# Reading an antibody interface on a retroviral RNase H domain

The target is the RNase H type-1 domain of the Gag-Pro-Pol polyprotein from sheep pulmonary adenomatosis virus. The site spans several strands, a neighboring helical surface and the loops around them.

Target sequence: IPEATLIFTDGSSNGTAALIINHQTYYAQTSFSSAQVVELFAVHQALLTVPTSFNLFTDSSYVVGALQMIETVPIIGTTSPEVLNLFTLIQQVLHCRQHPCFFGHIRAHSTLPGALVQGNHTADVLTKQVFF

Starting antibody Fv: VH: QVQLQQSGPRLVRPSQTLSLTCAISGDSVSSDLILWSWIRQSPSRGLEWLGRTAYINEWSDDYAVSVKSRITVNPDTSRNQFTLQLNSVTPEDTALYYCARISNQDGRFSFIFDYWGQGTLVTVSS VL: QSALTQPASVSGSPGQSITISCTGTSSDFGDFFGVSWYQQHPDKAPKVLLYEVSRRLSGVSSRFSGSKSGNTASLTISGLQAEDQADYHCSSRLFALRFVFGGGTKLTVL

Predicted complex (target, then binder):
């Protein structure tokens, strides 16, 4: 999405979510112990908080894959209540948002956030994507 | 250091528009992901968040449902200030009005009201 | 839009502990946003004490602590002092950077 807010997310197995919003890093603490779940939490925080259009990038293939399925299919087969709760919250927020958002998966060890802002590596680093 | 200085009339007649200004020093009204907000306080309702303006790659404004039909909060980048306009006031709009900055502390996604103006007591009366 | 519910007043004696509650709905609190607490002395603007339920702002006494269970957050003041006599307000962040305050609690130190 052109001129939209740039967001990167990362999650730690220690429960700390990091959101990089327009080159500023923000942290939120959770009780989750899985880095994948913490990254999903970070996505939920971005959806809840940023009222305008955004482009969000993550190195979590799991998160982008889950988002690709979330709009069209009821959540099934999840193994934990905390993951099911997060998916439900994300579904609800996506339904209520007034502005579009984009999610892209980038490979670990690919370009720095600055390179994505410059735009010269964006097509080469995306492996999955979804719009809402 | 951030300081917020309020100005505007203290007496407004019913049905008119209440207009207040908040001048900012030590920060910019267009600072990324910093919110500029109006809050009012009365004995019957306590603190009441009214609305905010924020620059997040574009200007974003939002307002409390209770006043949404009558309120506008506008940034003024050239004067580094923001304004409140509340239309069609009634005596129920009599309150102490504050402007405030909402920001994040210590790199956390906290969104707290960290700097407040001095307050302006506005009376709505004939 | 929801308001957060606080008791109108609480009181305690110097040296005691007191707790002020703040009750909302699940949409007011969400498990992830947390609650902020503000102290307001007479004729002054509110001042933040806690954010993210239990984090103290730099310079705030460790006598102030916070917790949350379900849809109720609590501010606890231990070792109550005369200077703690003030109004206390809870606040929550809502969807898309909207906000709500509780009705406020007047603390009297006897």
């Amino acid at each position: 999405i052109p001129e939209a807010t740039l967001i990167f997310t990362d999650g730690s197995s220690n429960g700390t979510a990091a959101l990089i919003i327009n080159h500023q890093t923000y942290y939120a603490q959770t009780s989750f112990s899985s880095a994948q779940v913490v990254e999903l939490f970070a996505v939920h925080q971005a959806l809840l908080t940023v009222p305008t259009s955004f482009n969000l990038f993550t190195d979590s293939s799991y998160v982008v894959g889950a988002l690709q399925m979330i709009e069209t299919v009821p959540i099934i087969g999840t193994t934990s209540p905390e993951v099911l709760n997060l998916f439900t919250l994300i579904q609800q927020v996506l339904h209520c948002r007034q502005h579009p958002c984009f999610f892209g998966h980038i490979r670990a060890h690919s370009t720095l956030p600055g390179a994505l802002v410059q735009g010269n590596h964006t097509a080469d680093v995306l492996t999955k994507q979804v719009f809402f | 250091q951030v300081q917020l200085q309020q100005s505007g009339p203290r007496l407004v007649r019913p049905s008119q528009t209440l207009s207040l200004t908040c001048a900012i020093s030590g920060d910019s009204v267009s600072s990324d992901l910093i919110l500029w907000s109006w809050i009012r306080q009365s004995p019957s309702r306590g603190l009441e968040w009214l609305g905010r303006t924020a620059y997040i790659n574009e200007w974003s404004d939002d307002y409390a449902v209770s006043v949404k039909s009558r309120i506008t909060v506008n940034p003024d980048t050239s004067r580094n200030q923001f304004t409140l306009q509340l239309n069609s006031v009634t005596p129920e709009d009599t309150a102490l009005y504050y402007c405030a900055r909402i920001s994040n502390q210590d790199g956390r996604f906290s969104f707290i009201f960290d700097y407040w103006g001095q307050g302006t007591l506005v009376t709505v009366s004939s | 839009q929801s308001a957060l519910t606080q008791p109108a007043s609480v009181s305690g004696s110097p040296g005691q502990s007191i707790t002020i509650s703040c009750t909302g709905t699940s949409s007011d609190f969400g498990d992830f946003f947390g609650v902020s607490w503000y102290q307001q002395h007479p004729d002054k603007a509110p001042k933040v004490l806690l954010y993210e339920v239990s984090r103290r702002l730099s310079g705030v006494s460790s006598r102030f602590s916070g917790s949350k269970s379900g849809n109720t957050a609590s501010l606890t003041i231990s070792g109550l002092q005369a200077e703690d006599q003030a109004d206390y307000h809870c606040s929550s962040r809502l969807f898309a950077l909207r906000f709500v305050f509780g009705g406020g609690t007047k603390l009297t130190v006897l």

Structures and outcomes alike are computed rather than measured, with each effect judged by comparing predicted interfaces. Numbering is sequential along each chain. All mutations are in the antibody, whose residues are marked VH or VL; unmarked residues belong to the target. Each variant is built on, and compared with, the best design so far.

## The VH loops and VL CDR3

The first variant combines VH Ser60Val, Asn104Tyr and Gly107His, and is predicted to bind far more weakly than the start. Originally, VH Asn104 rests against Tyr26, VH Gly107 pairs its backbone with strand residue Tyr27, and VH Ser60 grazes Pro51 and Thr52. The new complex is too uncertain to show what replaces these contacts.

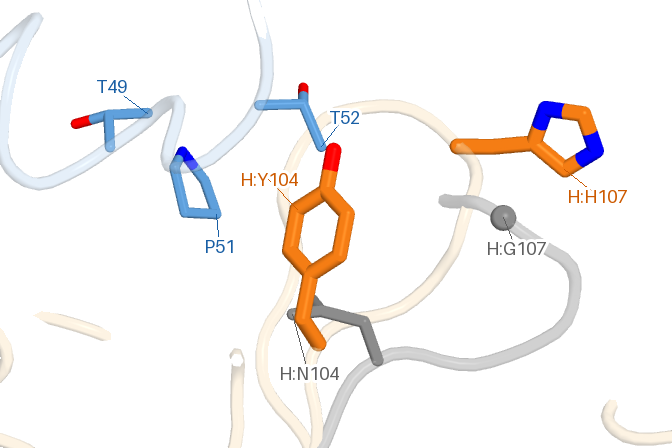
VH Asn104Tyr and Gly107His, with the old binder laid onto the new pose, old side chains gray, new ones orange, and target Thr49, Pro51 and Thr52 blue. Each close-up shows one of several predicted models, with close polar atoms joined by dashes; the text follows the consensus of the predictions, so the two can differ.

With VH Leu33Thr, Ser60Leu and Phe109Met, the modelled interaction gets much weaker. VH Leu33 and VH Phe109 both cover Ile21 and Tyr26 in the start. Losing hydrophobic cover there could be costly, but no reliable pose confirms this.

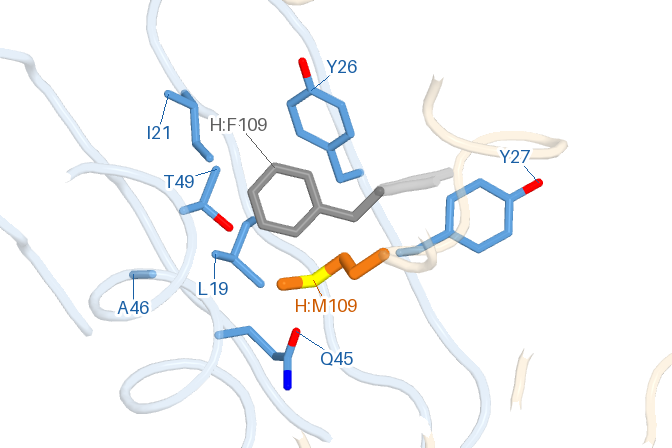
VH Phe109Met with target Ile21, Tyr26, Tyr27 and Thr49.

VH Ile56Val with VL Phe95Tyr and Ala96Leu leaves predicted binding about the same, and the set is not kept. VH Val56 makes backbone hydrogen bonds to Thr5 and Thr52, VL Tyr95 bonds to Gln92, and VL Leu96 takes over packing on Cys96 and Arg97. Lost VH packing on Ile21, Tyr26 and Thr49 may offset these gains.

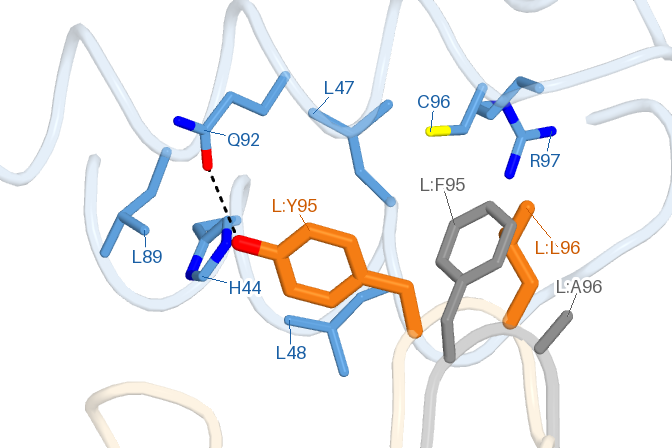
VL Phe95Tyr and Ala96Leu with target Leu48, Gln92, Cys96 and Arg97.

Combining VH Ile56Val with VL Asp31Asn and Arg93Leu is predicted to impair binding severely. No dependable pose emerges, but leucine cannot reproduce the side-chain hydrogen bond from VL Arg93 to Gln45. Because the previous variant tolerates VH Val56, suspicion falls on the VL mutations.

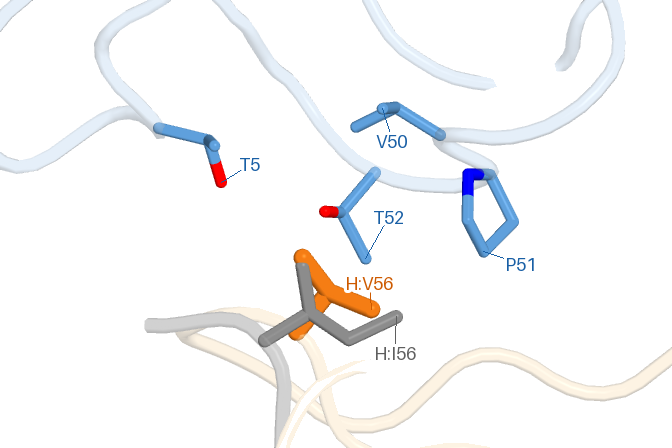
VH Ile56Val with target Thr5, Val50, Pro51 and Thr52.

VH Phe109Met with VL Arg93Tyr and Phe95Met is computed to be unfavorable. The methionines preserve much of the old packing, although VH Met109 loses Ile21 and VL Met95 loses Arg97. VL Tyr93 bonds to the Leu48 backbone instead of Gln45. Any of these shifts could contribute.

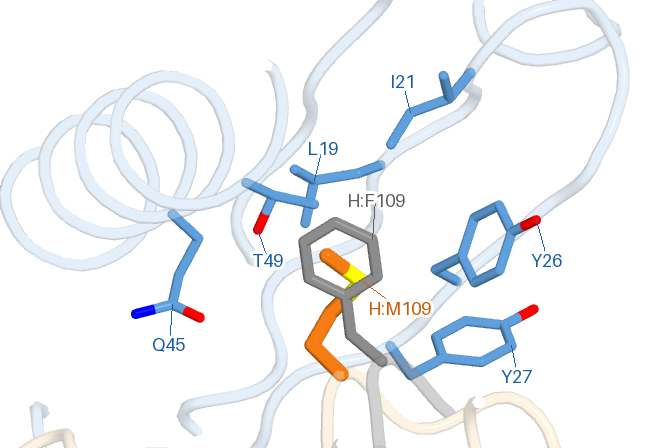
VH Phe109Met with target Leu19, Ile21, Tyr26 and Thr49.

The variant carrying VH Ile56Leu, VH Phe109Leu and VL Phe95Arg is predicted to bind slightly more tightly, and becomes the best design so far. VH Leu56 moves from Pro51 to Thr5 and Val50, adding backbone hydrogen bonds. VH Leu109 fits against Leu19, Tyr26 and Gln45 but loses the Tyr27 pairing. VL Arg95 keeps Leu48 and bonds to Gln92, as suits a long aliphatic stem with a polar tip.

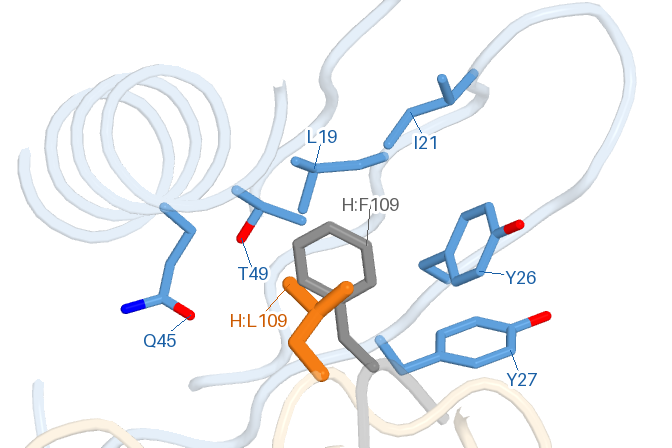
VH Phe109Leu with target Leu19, Tyr26 and Gln45.

## The strands around Thr5 and Tyr26

VH Leu33Thr, Asn57Leu and Asn104Phe make the modelled interaction far weaker. Beforehand, VH Leu33 and VH Asn104 touch Tyr26, while VH Asn57 in CDR2 hydrogen-bonds to Thr5, Asn22 and the Glu3 backbone. A leucine side chain cannot make such bonds, though the new arrangement is unresolved.

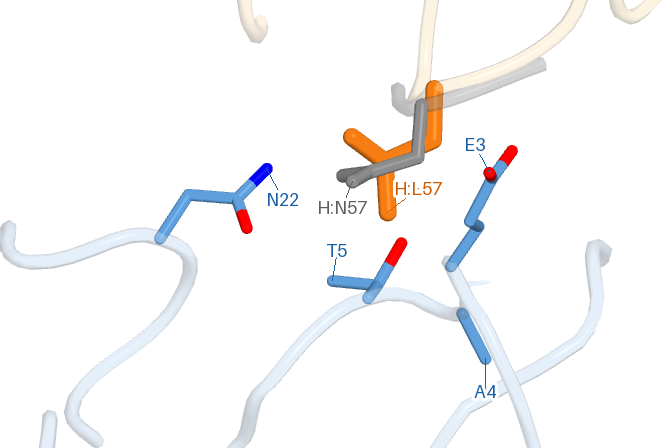
VH Asn57Leu with target Glu3, Thr5 and Asn22.

Together, VH Asn57Leu, Ser60Trp and Arg108Tyr are computed to be strongly unfavorable. VH Trp60 spreads over the loop from Val50 to Thr52, and VH Tyr108 lies against Tyr27. VH Leu57 still touches Thr5 but makes no hydrogen bonds, suggesting that added packing does not repay the lost polar network.

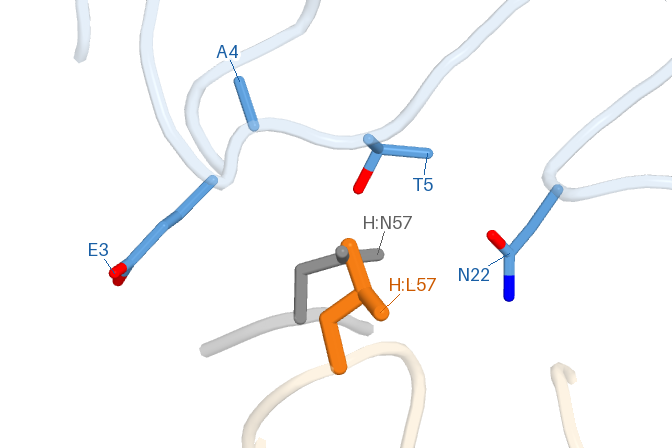
VH Asn57Leu with target Glu3, Ala4, Thr5 and Asn22.

VH Asp32Tyr, Arg52Tyr and Gly107Ile are predicted to impair binding greatly. VH Tyr32 gains packing on Ile21 and Asn22, and VH Ile107 adds Tyr26 while retaining its backbone pairing. However, VH Tyr52 has no steady contact, and VH Leu56 stops packing on Thr5 and Val50. The new side chains may displace CDR2.

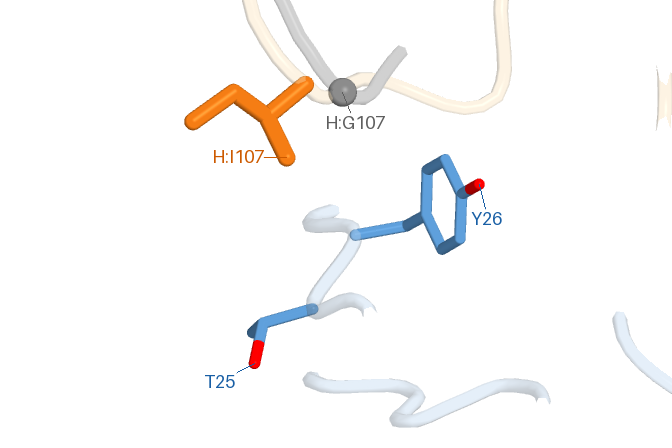
VH Gly107Ile with target Thr25 and Tyr26.

With VH Asp32Trp, Gly107Tyr and Leu109Trp, the antibody is predicted to bind far more weakly. Large rings might crowd the strands where VH Gly107 meets Tyr27 and VH Leu109 meets Leu19 and Tyr26, but the pose is too uncertain to tell.

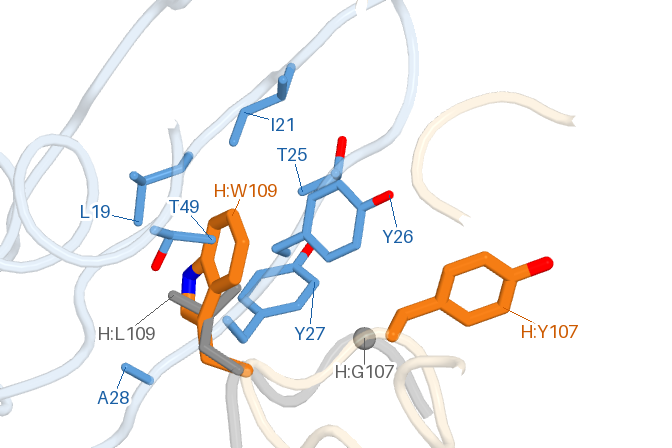
VH Leu109Trp and Gly107Tyr with target Leu19, Tyr26 and Tyr27.

## Around Leu48 and the adjoining loop

VH Ile34Val with VL Phe32Pro and Leu97Asn is computed to be roughly neutral and is not carried forward. VH position 34 has no steady target contact either way. VL Pro32 keeps Leu89 but loses His44, while VL Asn97 trades Pro51 packing for hydrogen bonds to the Leu48 and Thr49 backbones. These changes may cancel.

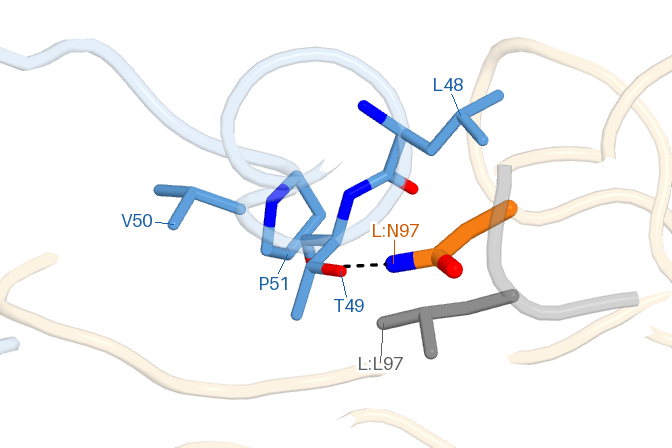
VL Leu97Asn with target Leu48, Thr49 and Pro51.

After VH Asn57Tyr, VL Phe32Gln and VL Ala96Met, the modelled interaction gets weaker. VL Gln32 gains hydrogen bonds to His44 and Gln45. Those gains seem insufficient as VH Tyr57 exchanges its polar network for packing alone, and VL Met96 reaches Pro51 and Arg97 but loses its backbone bond to Leu48.

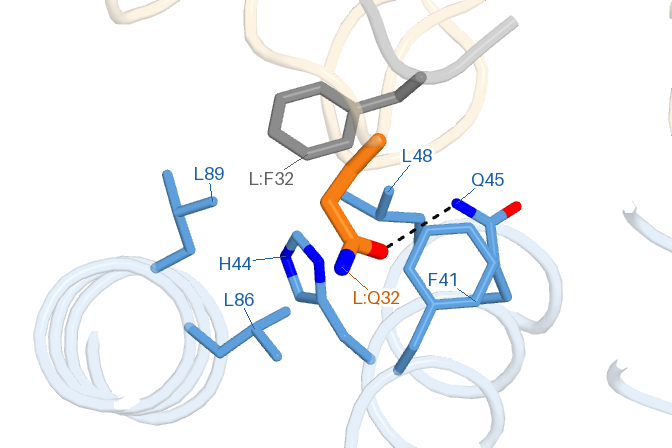
VL Phe32Gln with target Phe41, His44, Gln45 and Leu86.

VH Arg108Ile, VH Leu109Ile and VL Ala96Trp leave predicted binding essentially unchanged and are not retained. VH position 108 stays peripheral, and VH Ile109 restores backbone pairing with Tyr27. VL Trp96 gives up its Leu48 bond to lie on Val93, Cys96 and Arg97, apparently an even exchange overall.

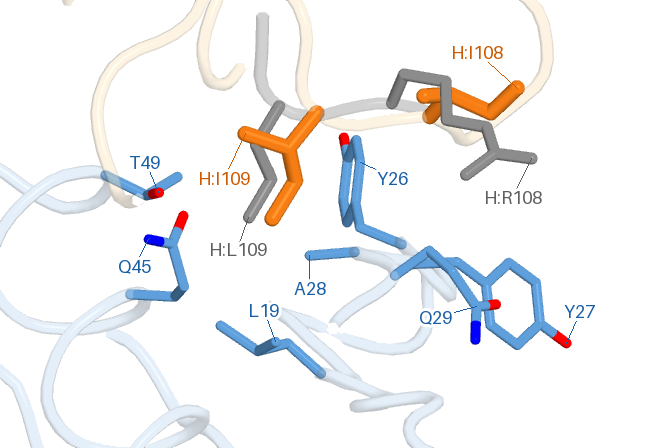
VH Leu109Ile and Arg108Ile with target Leu19, Tyr26, Tyr27 and Gln29.

VH Leu56Gln with VL Ala96Glu and Leu97Tyr is predicted to impair binding. Polar VH Gln56 loses hydrophobic Val50, VL Glu96 loses the Leu48 backbone bond, and VL Tyr97 leaves Thr49 and Pro51 for Cys96. Withdrawal from this stretch is a plausible cause.

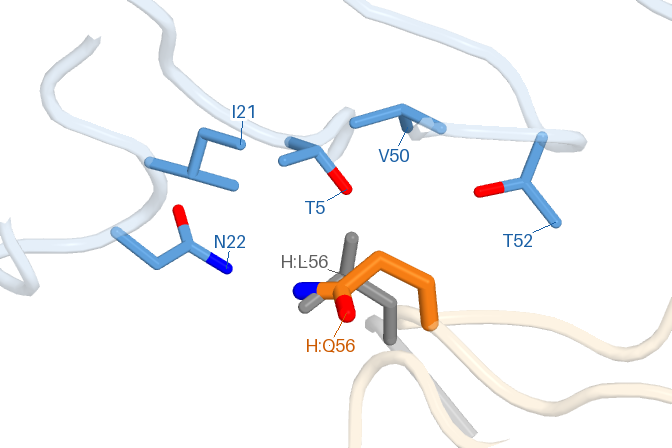
VH Leu56Gln with target Thr5, Val50 and Thr52.

## The helical face and VH CDR2

With VH Glu58Arg, VL Phe32Pro and VL Arg95Tyr, the modelled interaction gets stronger, and all three are carried forward. VH Arg58 keeps Thr52 and bonds to the Glu3 backbone instead of Ser53. VL Pro32 retains Leu89, and VL Tyr95 shifts to Cys96. Neighboring VL Asp31 now engages Gln45 and Leu48, perhaps because proline reshapes CDR1, although the earlier variant containing it is neutral.

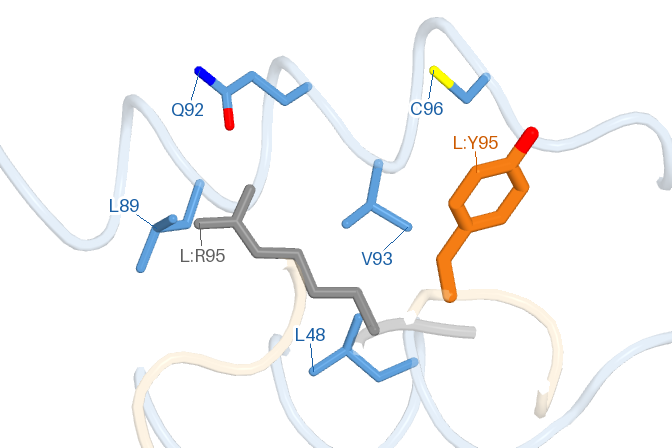
VL Arg95Tyr with target Leu48, Gln92 and Cys96.

Adding VH Gly107Asn, VL Gly30Glu and VL Tyr95Arg is predicted to improve binding, giving a new best design so far. VH Asn107 keeps the Tyr27 pairing and adds a hydrogen bond to Gln24. Where glycine only skims the helices, VL Glu30 bonds to His44 and packs against it, Leu48 and Leu89. The restored VL Arg95 lies on Leu48 and Val93. Each could contribute, and none is tested alone.

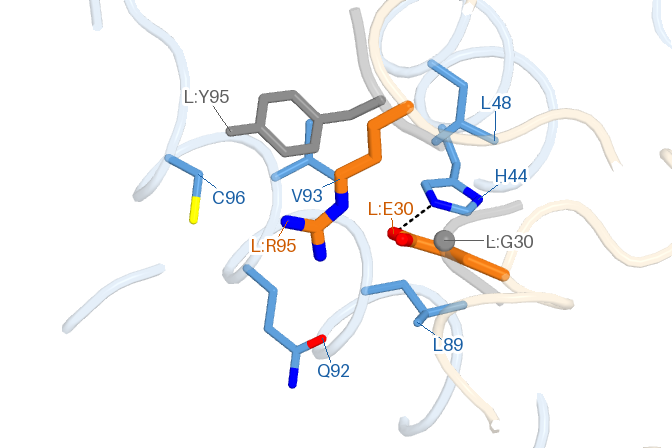
VL Tyr95Arg and Gly30Glu with target His44, Leu48, Leu89 and Val93.

VH Asn57Arg with VL Phe33Ser and Arg93Gln is computed to be unfavorable. VH Arg57 bonds to the Glu3 and Ala4 backbones rather than Thr5 and Asn22. VL Ser33 loses the ring's contacts with Thr30 and Phe41, and VL Gln93 loses the bonds to Gln45 and Thr49, probably because both are too short.

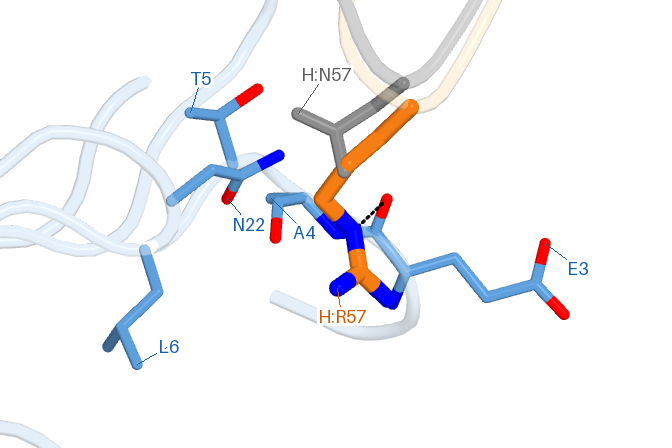
VH Asn57Arg with target Glu3, Ala4, Thr5 and Asn22.

The variant with VL Glu30Ala, Arg95Tyr and Ala96Ser is predicted to bind more weakly. VL Ala30 merely brushes the helices, VL Tyr95 moves to Cys96, and VL Ser96 lacks the backbone bond. All three loosen contact with Leu48, which may explain the result.

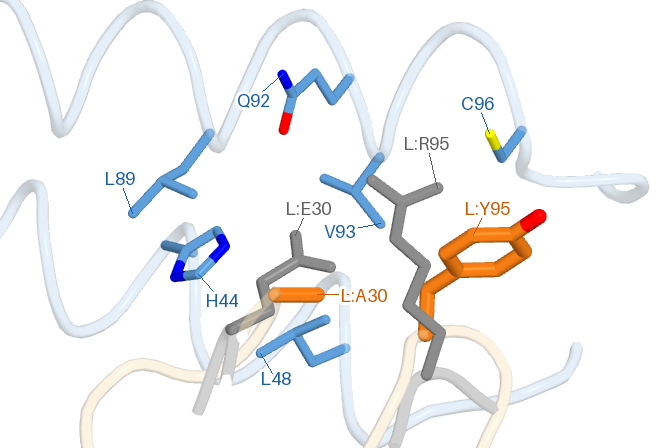
VL Glu30Ala and Arg95Tyr with target His44, Leu48 and Cys96.

VH Asn57Glu, VH Ser60Thr and VL Glu30Leu weaken the modelled interaction. VH Thr60 gains packing on Pro51, but VH Glu57 loses the Asn22 hydrogen bond. VL Leu30 packs against Gln92 and Val93 and bonds to His44 only through its backbone. Matched polar groups appear to matter more here than hydrophobic bulk.

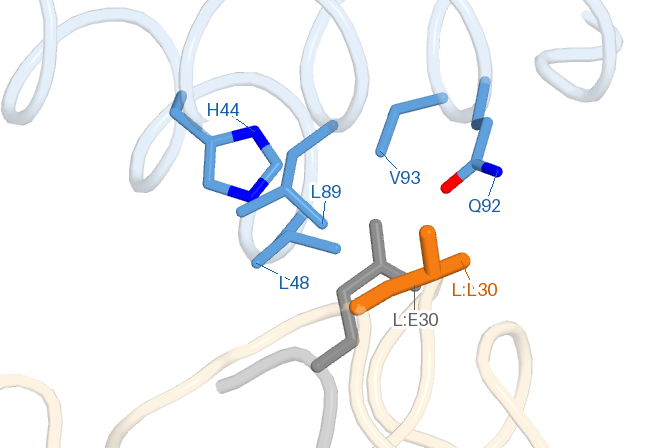
VL Glu30Leu with target His44, Gln92 and Val93.

## The whole interface

The best design overall carries VH Ile56Leu, Glu58Arg, Gly107Asn and Phe109Leu with VL Gly30Glu, Phe32Pro and Phe95Arg. It is predicted to bind far more tightly than the start, with a confidently modelled interface.

Final sequence: VH: QVQLQQSGPRLVRPSQTLSLTCAISGDSVSSDLILWSWIRQSPSRGLEWLGRTAYLNRWSDDYAVSVKSRITVNPDTSRNQFTLQLNSVTPEDTALYYCARISNQDNRLSFIFDYWGQGTLVTVSS VL: QSALTQPASVSGSPGQSITISCTGTSSDFEDPFGVSWYQQHPDKAPKVLLYEVSRRLSGVSSRFSGSKSGNTASLTISGLQAEDQADYHCSSRLRALRFVFGGGTKLTVL

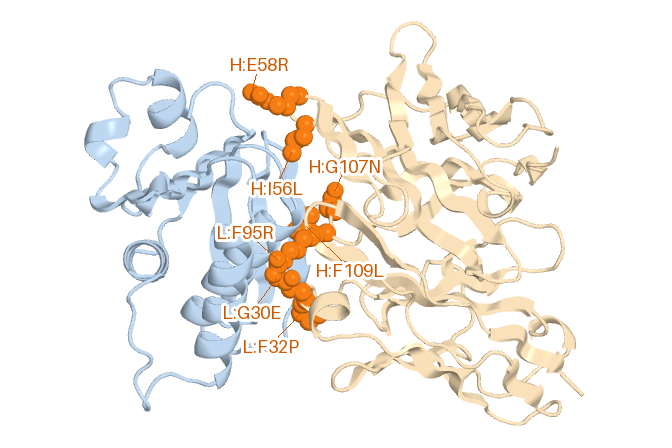
The final complex, with the target pale blue, the binder pale orange and side chains that differ from the start as orange spheres.

Along the strands, the predictions favor moderate hydrophobic side chains: leucines at VH 33, 56 and 109 together cover Leu19, Ile21, Tyr26 and nearby Val50. They also favor compact polar residues, with VH Asn57 bonding to Thr5 and Asn22, and VH Asn107 reaching Gln24 while the CDR3 backbone pairs with Tyr27.

On the helices, they favor charged side chains that pack or hydrogen-bond: VL Glu30 at His44, VL Asp31 and VL Arg93 at Gln45, and VL Arg95 across Leu48 and Val93. VL Pro32 and VL Phe33 provide nonpolar cover for Phe41, and VL Ala96 bonds to the Leu48 backbone.

Because the mutations come in groups, individual preferences remain inferences. Still, the predictions argue against replacing VH Asn57, VL Glu30 or VL Arg93, making VH 33 polar, enlarging VH Ser60, or putting a ring or isoleucine at VH 107. They favor added packing that leaves the key hydrogen bonds in place.